# Substitutions in a nanobody directed at a Streptomyces phosphopantetheine-binding protein

The starting design is a nanobody (VHH) modelled with all three complementarity-determining regions (CDRs) against its target, a phosphopantetheine-binding protein from Streptomyces. All structures and effects on binding described here are computed rather than measured.

Target sequence: MRNGGSLSRAQFERVFHRLLTAALAAQDVPEDGTTLADAGLDSFRTLALMMDMEEEFNFLWPATTMANATRSLSVTRLREEVWDLLERGES

Starting design: QVQLVESGGGLAKPGGSLRLSCVATGTIYNILLMGWYRQAPGKDRELVAEIFFDGSTVYADSVKGRFTISRDDAKNAVYLQMSDLKSEDTAVYYCNIISLYYPGGPRRLADYWGQGTRVTVSS

Residues are numbered sequentially along each chain, not by an antibody convention. The binder's Leu32 in CDR1 and Ile98, Leu100, Leu109 and Asp111 in CDR3 cover a nonpolar helical face formed by target Phe44, Leu47, Ala48 and Met51. Binder Arg107 lies against target Met51 and forms a salt bridge with Glu54. In CDR2, Glu50 hydrogen-bonds to target Ser43, while Phe52, Asp54, Ser56 and Val58 meet the target segment from Ala67 to Arg71. Each trial is compared with the working design, the best obtained up to that point.

## Trial 1: D54A

D54A, in CDR2, is predicted to be neutral and is not kept. The aspartate's hydrogen bond to target Asn68 gives way to alanine packing against Ala67, and binder Val58 loses contact with target Arg71. These gains and losses may roughly cancel.

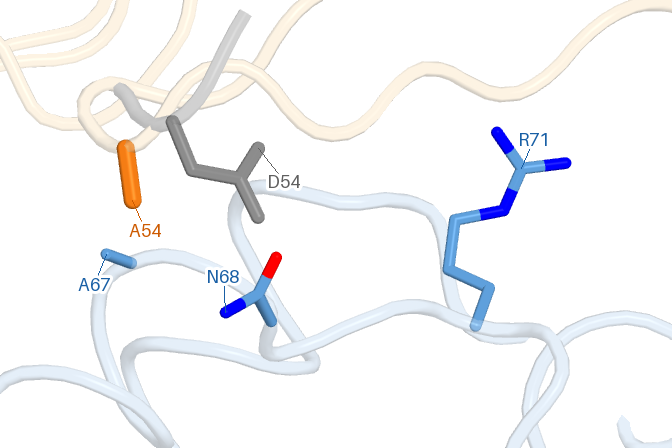
D54A with target Ala67, Asn68 and Arg71, showing the old side chain in gray, the new one in orange and target residues in blue. The close-ups each come from a single predicted structure, whose polar contacts are dashed; the text counts only contacts that most of the models share.

## Trial 2: D54T/L100A

The pair D54T/L100A scores level with the starting design, which stays in place. Threonine, like alanine, trades the bond to target Asn68 for contact with Ala67. In CDR3, Ala100 scarcely reaches target Met51, and binder Leu32 and Val58 lose their contacts with target Leu47 and Arg71, respectively. Unless the substitutions offset each other, Leu100 appears to contribute little.

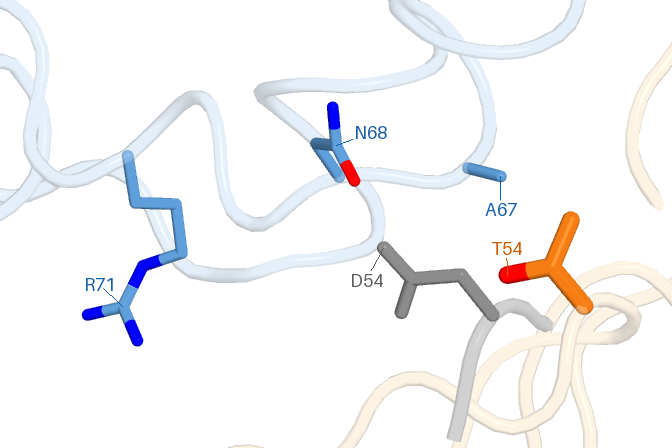
D54T beside target Ala67, Asn68 and Arg71.

## Trial 3: F52N/F53M

F52N/F53M, in CDR2, is predicted to improve binding and becomes the working design. Phe52 rests against target Ala67, Asn68 and Arg71, whereas Asn52 retains only Ala67. Position 53 remains peripheral, with methionine grazing target Ala63 and Thr64 as well as Ala67. Removing aromatic bulk may let the loop settle more comfortably, but the contacts offer no clear explanation, and neither substitution can be credited alone.

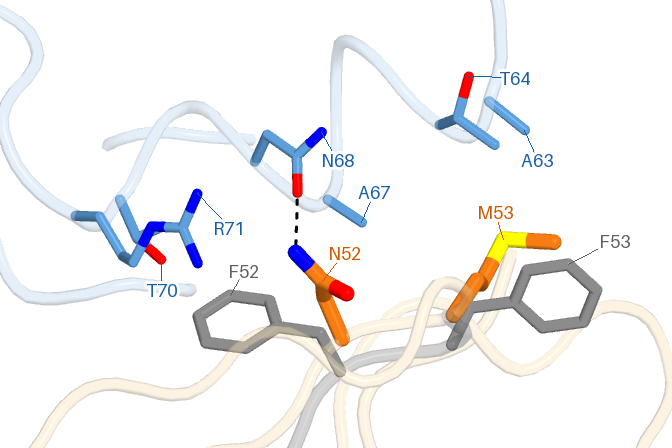
F52N/F53M with target Ala63, Thr64, Ala67, Asn68, Thr70 and Arg71.

## Trial 4: E50H

E50H is expected to hurt binding and is discarded. Glu50, at the start of CDR2, hydrogen-bonds to target Ser43, but the histidine variant cannot be placed reliably on the target. A flexible carboxylate plausibly suits the serine hydroxyl better than an imidazole ring does.

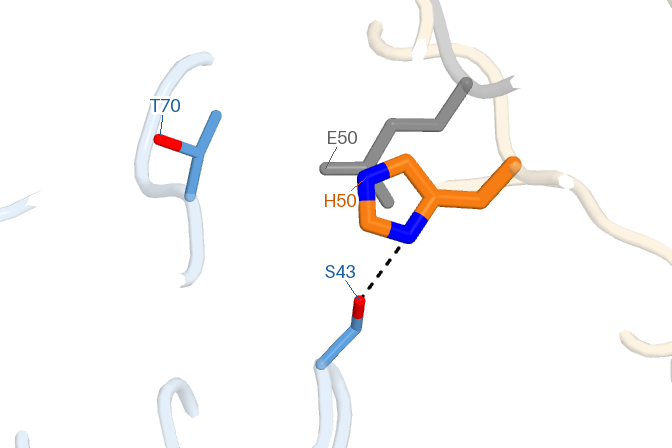
E50H near target Ser43 and Thr70.

## Trial 5: T57P/D111Q

Together, T57P/D111Q are predicted to be beneficial, and both are carried forward. Position 57 in CDR2 has no persistent target contact before or after, and Gln111 in CDR3 lies against target Phe44 as aspartate did. Binder Arg107 loses a hydrogen bond to the backbone of target Trp61, so the contacts do not explain the gain. Proline may stiffen CDR2, or a neutral amide may be easier to bury beside an aromatic ring.

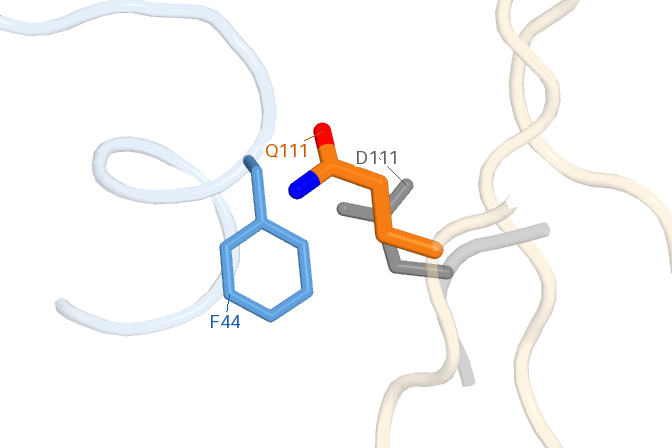
D111Q next to target Phe44.

## Trial 6: R107W

R107W, in CDR3, scores far below the working design and is rejected. Arginine offers both an aliphatic stem for target Met51 and a positive charge for target Glu54. Tryptophan is bulky and cannot form that salt bridge, which may be why no dependable model of the complex emerges.

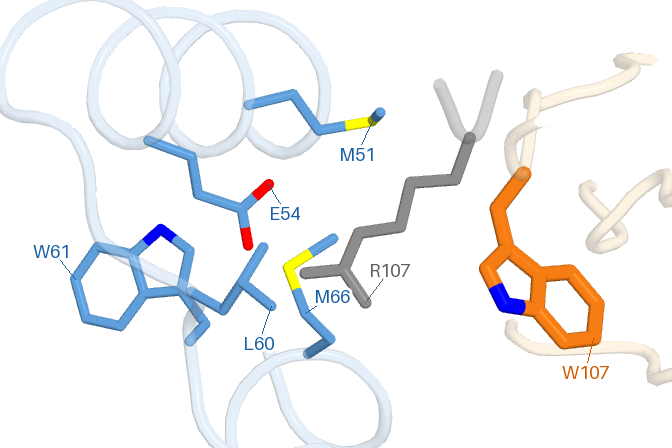
R107W superimposed on the earlier design's pose, with target Met51, Glu54, Leu60, Trp61 and Met66.

## Trial 7: L33W

In CDR1, L33W is predicted to impair binding and is not adopted. Leucine only brushes target Ser43, Leu47 and Ala69, while tryptophan hydrogen-bonds to the Ala69 backbone and packs against Ala69 and Thr70. The added contacts do not account for the decline, although accommodating the large indole may strain the surrounding interface.

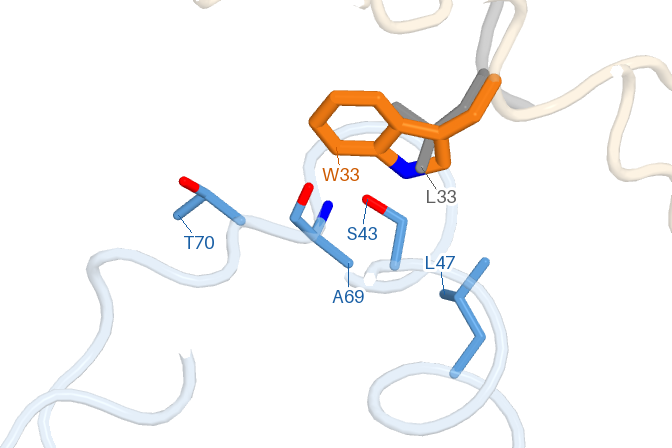
L33W among target Ser43, Leu47, Ala69 and Thr70.

## Trial 8: R107L

R107L is predicted to diminish binding sharply, so arginine stays. Leucine could in principle pack against target Met51, but it has no charge to offer target Glu54, and the variant's placement is uncertain. Two quite different hydrophobic replacements give the same result, suggesting that the salt bridge matters.

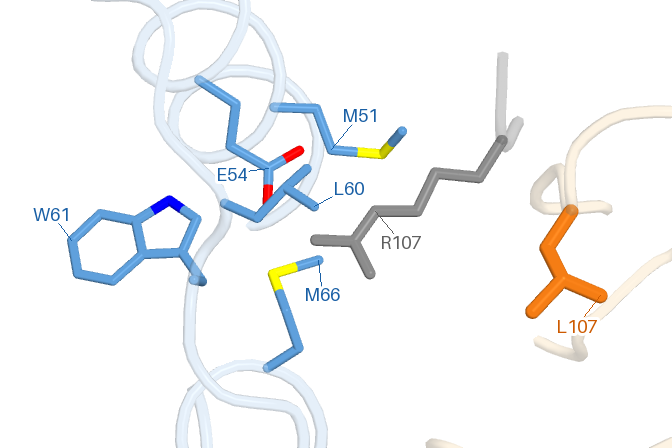
R107L laid onto the earlier design's pose, with target Met51, Glu54, Leu60, Trp61 and Met66.

## Trial 9: E50Y/I98M

E50Y/I98M is predicted to be strongly deleterious and is dropped. It replaces both the glutamate bonded to target Ser43 and the CDR3 isoleucine seated against Ser43, Phe44 and Leu47. The resulting complex is too uncertain for new contacts to be assigned. E50H suggests that losing Glu50 contributes, but the share due to I98M is unknown.

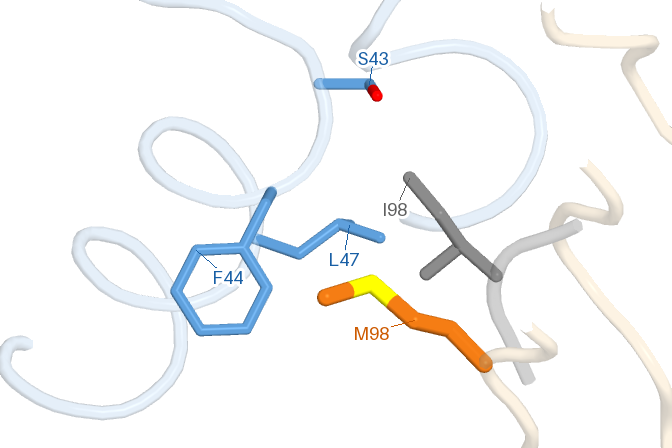
I98M with target Ser43, Phe44 and Leu47.

## Trial 10: L33I

L33I is expected to help binding and joins the working design. Like leucine, isoleucine makes only glancing contact with target Ser43, Leu47 and Ala69. Elsewhere, binder Asp54 gains packing against target Asn68, and binder Ile98 loses it against target Leu47. These shifts leave the gain unexplained, though branching nearer the backbone may subtly reposition CDR1.

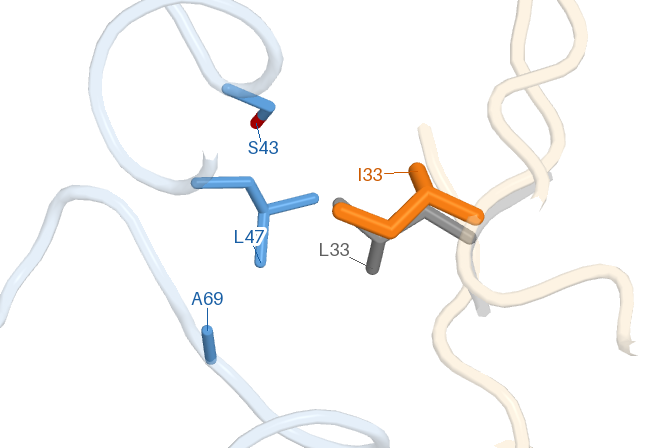
L33I alongside target Ser43, Leu47 and Ala69.

## Trial 11: D54A

Applied to the current working design, D54A is predicted to boost binding and is retained. Asp54 makes a backbone hydrogen bond to target Asn68 and packs against it. Ala54 preserves the packing and bonds backbone to backbone with target Ala67.

Further away, target Arg71 gains a hydrogen bond with binder Tyr37, in the framework, and a salt bridge with binder Glu50. Binder Ile33 settles against target Leu47, while binder Leu100 and Arg107 release target Met51. Since D54A was neutral in trial 1, its benefit appears to depend on the substitutions accepted in between.

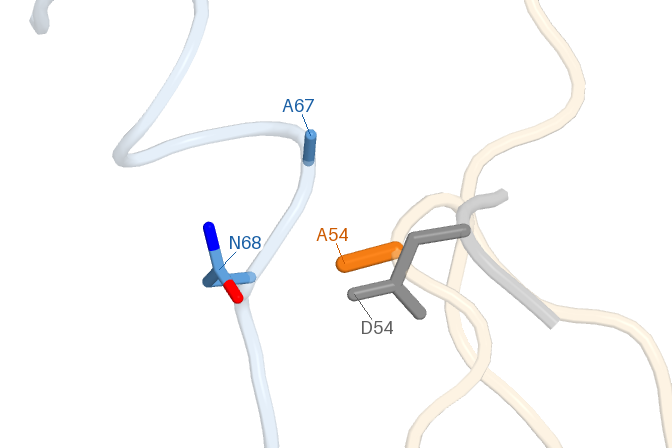
D54A beside target Ala67 and Asn68.

## Trial 12: L109Y

L109Y, in CDR3, scores below the working design and is set aside. Tyrosine contacts the same target residues as leucine, namely Phe44, Leu47, Ala48 and Met51, but binder Ile33 no longer packs against target Leu47. The larger, more polar side chain may fit this hydrophobic face less closely.

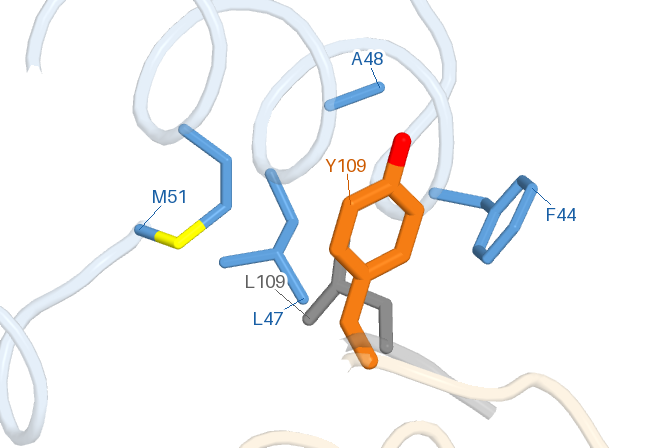
L109Y with target Phe44, Leu47, Ala48 and Met51.

## Trial 13: N52E

N52E is predicted to impair binding severely and is rejected. By this stage, binder Asn52 packs against target Asn68 and hydrogen-bonds to the backbone of Asn68 and Ala69. Glutamate touches Asn68 and Thr70 but makes neither bond, perhaps because it is longer and its side chain cannot donate one.

Binder Tyr37, Met53 and Ala54 also lose interactions with target Arg71, Ala67 and Asn68, respectively. Renewed packing of binder Leu100 and Arg107 against target Met51 apparently cannot compensate.

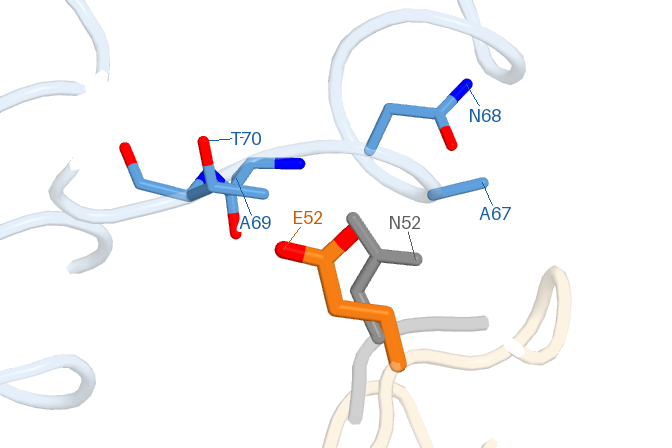
N52E with target Ala67, Asn68, Ala69 and Thr70.

## Trial 14: P106K

P106K is predicted to be neutral, leaving the working design unchanged. Neither proline nor lysine makes lasting contact with the target, which may explain why this CDR3 position is more tolerant than its neighbor Arg107.

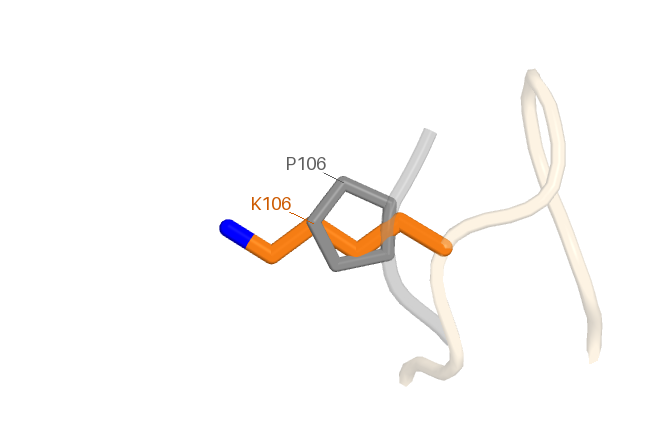
P106K, with no target residue close enough to be drawn.

## Trial 15: N52F

N52F, which restores the starting residue, scores far below the working design and is not kept. Phenylalanine rests on target Thr70 and forfeits the backbone bonds to Asn68 and Ala69. The wider gains and losses match those of N52E. That an aromatic and an acidic residue behave alike suggests that this arrangement of CDR2 depends on asparagine's short amide.

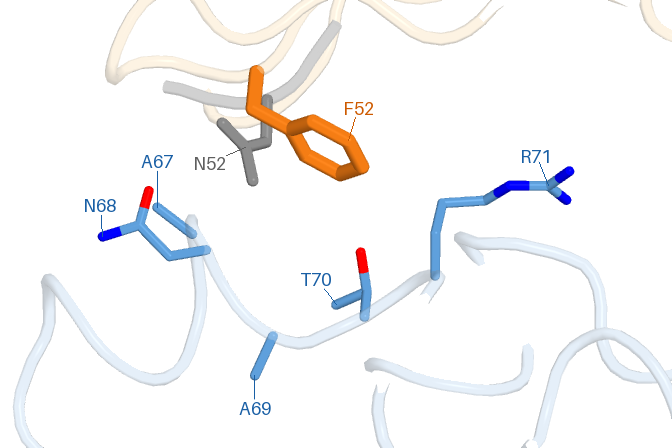
N52F with the target segment from Ala67 to Arg71.

## Trial 16: L32F/A54W

L32F/A54W is expected to hurt binding greatly, and neither substitution is carried forward. Phe32 keeps leucine's contacts with target Leu47 and Met66 and adds Ala67. Trp54 lies against target Thr64 and Ala67, giving up alanine's backbone bond and its contact with Asn68. Binder Ile33 loses target Leu47, and binder Tyr37 and Glu50 both lose target Arg71. Added bulk may displace the binder, though the two effects cannot be separated.

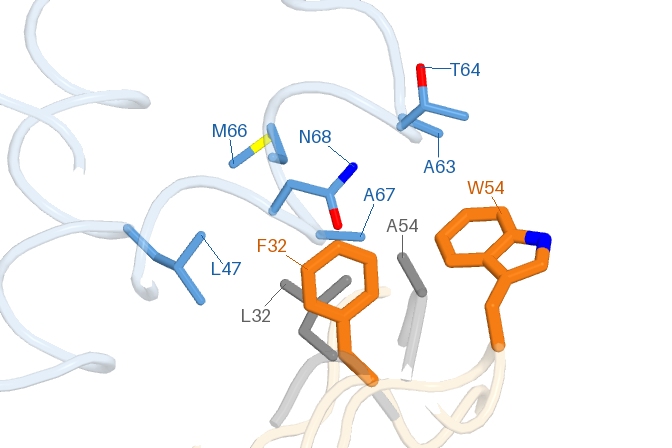
L32F/A54W with target Leu47, Ala63, Thr64, Met66, Ala67 and Asn68.

## Trial 17: E50K/R107K

E50K/R107K is predicted to diminish binding markedly and is discarded. Lys107 preserves the salt bridge to target Glu54 and adds packing against Met51. Lys50 still bonds to target Ser43 and touches Thr70, but the salt bridge to Arg71 disappears, as does binder Tyr37's bond to that residue. Binder Asn52 shifts its bonding from the backbone of target Asn68 and Ala69 to that of Ala67, and binder Leu100 regains target Met51. Charge reversal near Arg71 is a plausible cause, although R107K is not tested alone.

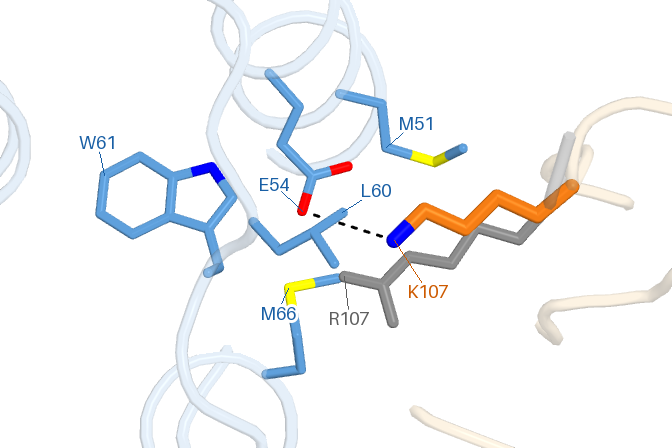
R107K with target Met51, Glu54, Leu60, Trp61 and Met66.

## The final design: L33I/F52N/F53M/D54A/T57P/D111Q

The best design overall is the one reached in trial 11. It scores far above the starting design, and its interface is predicted with confidence.

Final design: QVQLVESGGGLAKPGGSLRLSCVATGTIYNILIMGWYRQAPGKDRELVAEINMAGSPVYADSVKGRFTISRDDAKNAVYLQMSDLKSEDTAVYYCNIISLYYPGGPRRLAQYWGQGTRVTVSS

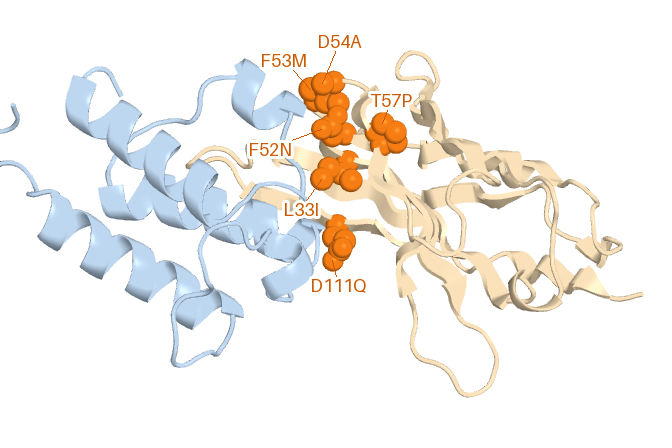
The whole final complex, with the target in pale blue, the binder in pale orange and side chains that differ from the start as orange spheres.

On the target's helical face, from Phe44 to Met51, the predictions favor medium-sized aliphatic side chains, supplied by binder Leu32, Ile33, Ile98 and Leu109. They also favor two complementary charges: binder Arg107 for target Glu54, and binder Glu50 for target Arg71, with an additional bond to Ser43. The binder's framework residues Tyr37 and Leu47 further support Arg71.

Along target Ala67 to Ala69, the preferred arrangement uses hydrogen bonds to the target backbone, made by a short amide at binder position 52 and by the main chain of Met53 and the small Ala54. Met53, Pro57 and Gln111 each arrived as part of a pair, so their individual value is unresolved.

The predictions argue against large aromatics at binder positions 33 and 109, enlarging 32 and 54 together, replacing Asn52 or Glu50, and removing the positive charge at 107. They appear to reward fit and matched polarity more than additional contacts, and a substitution that is neutral in one background can be worth revisiting once its neighbors change.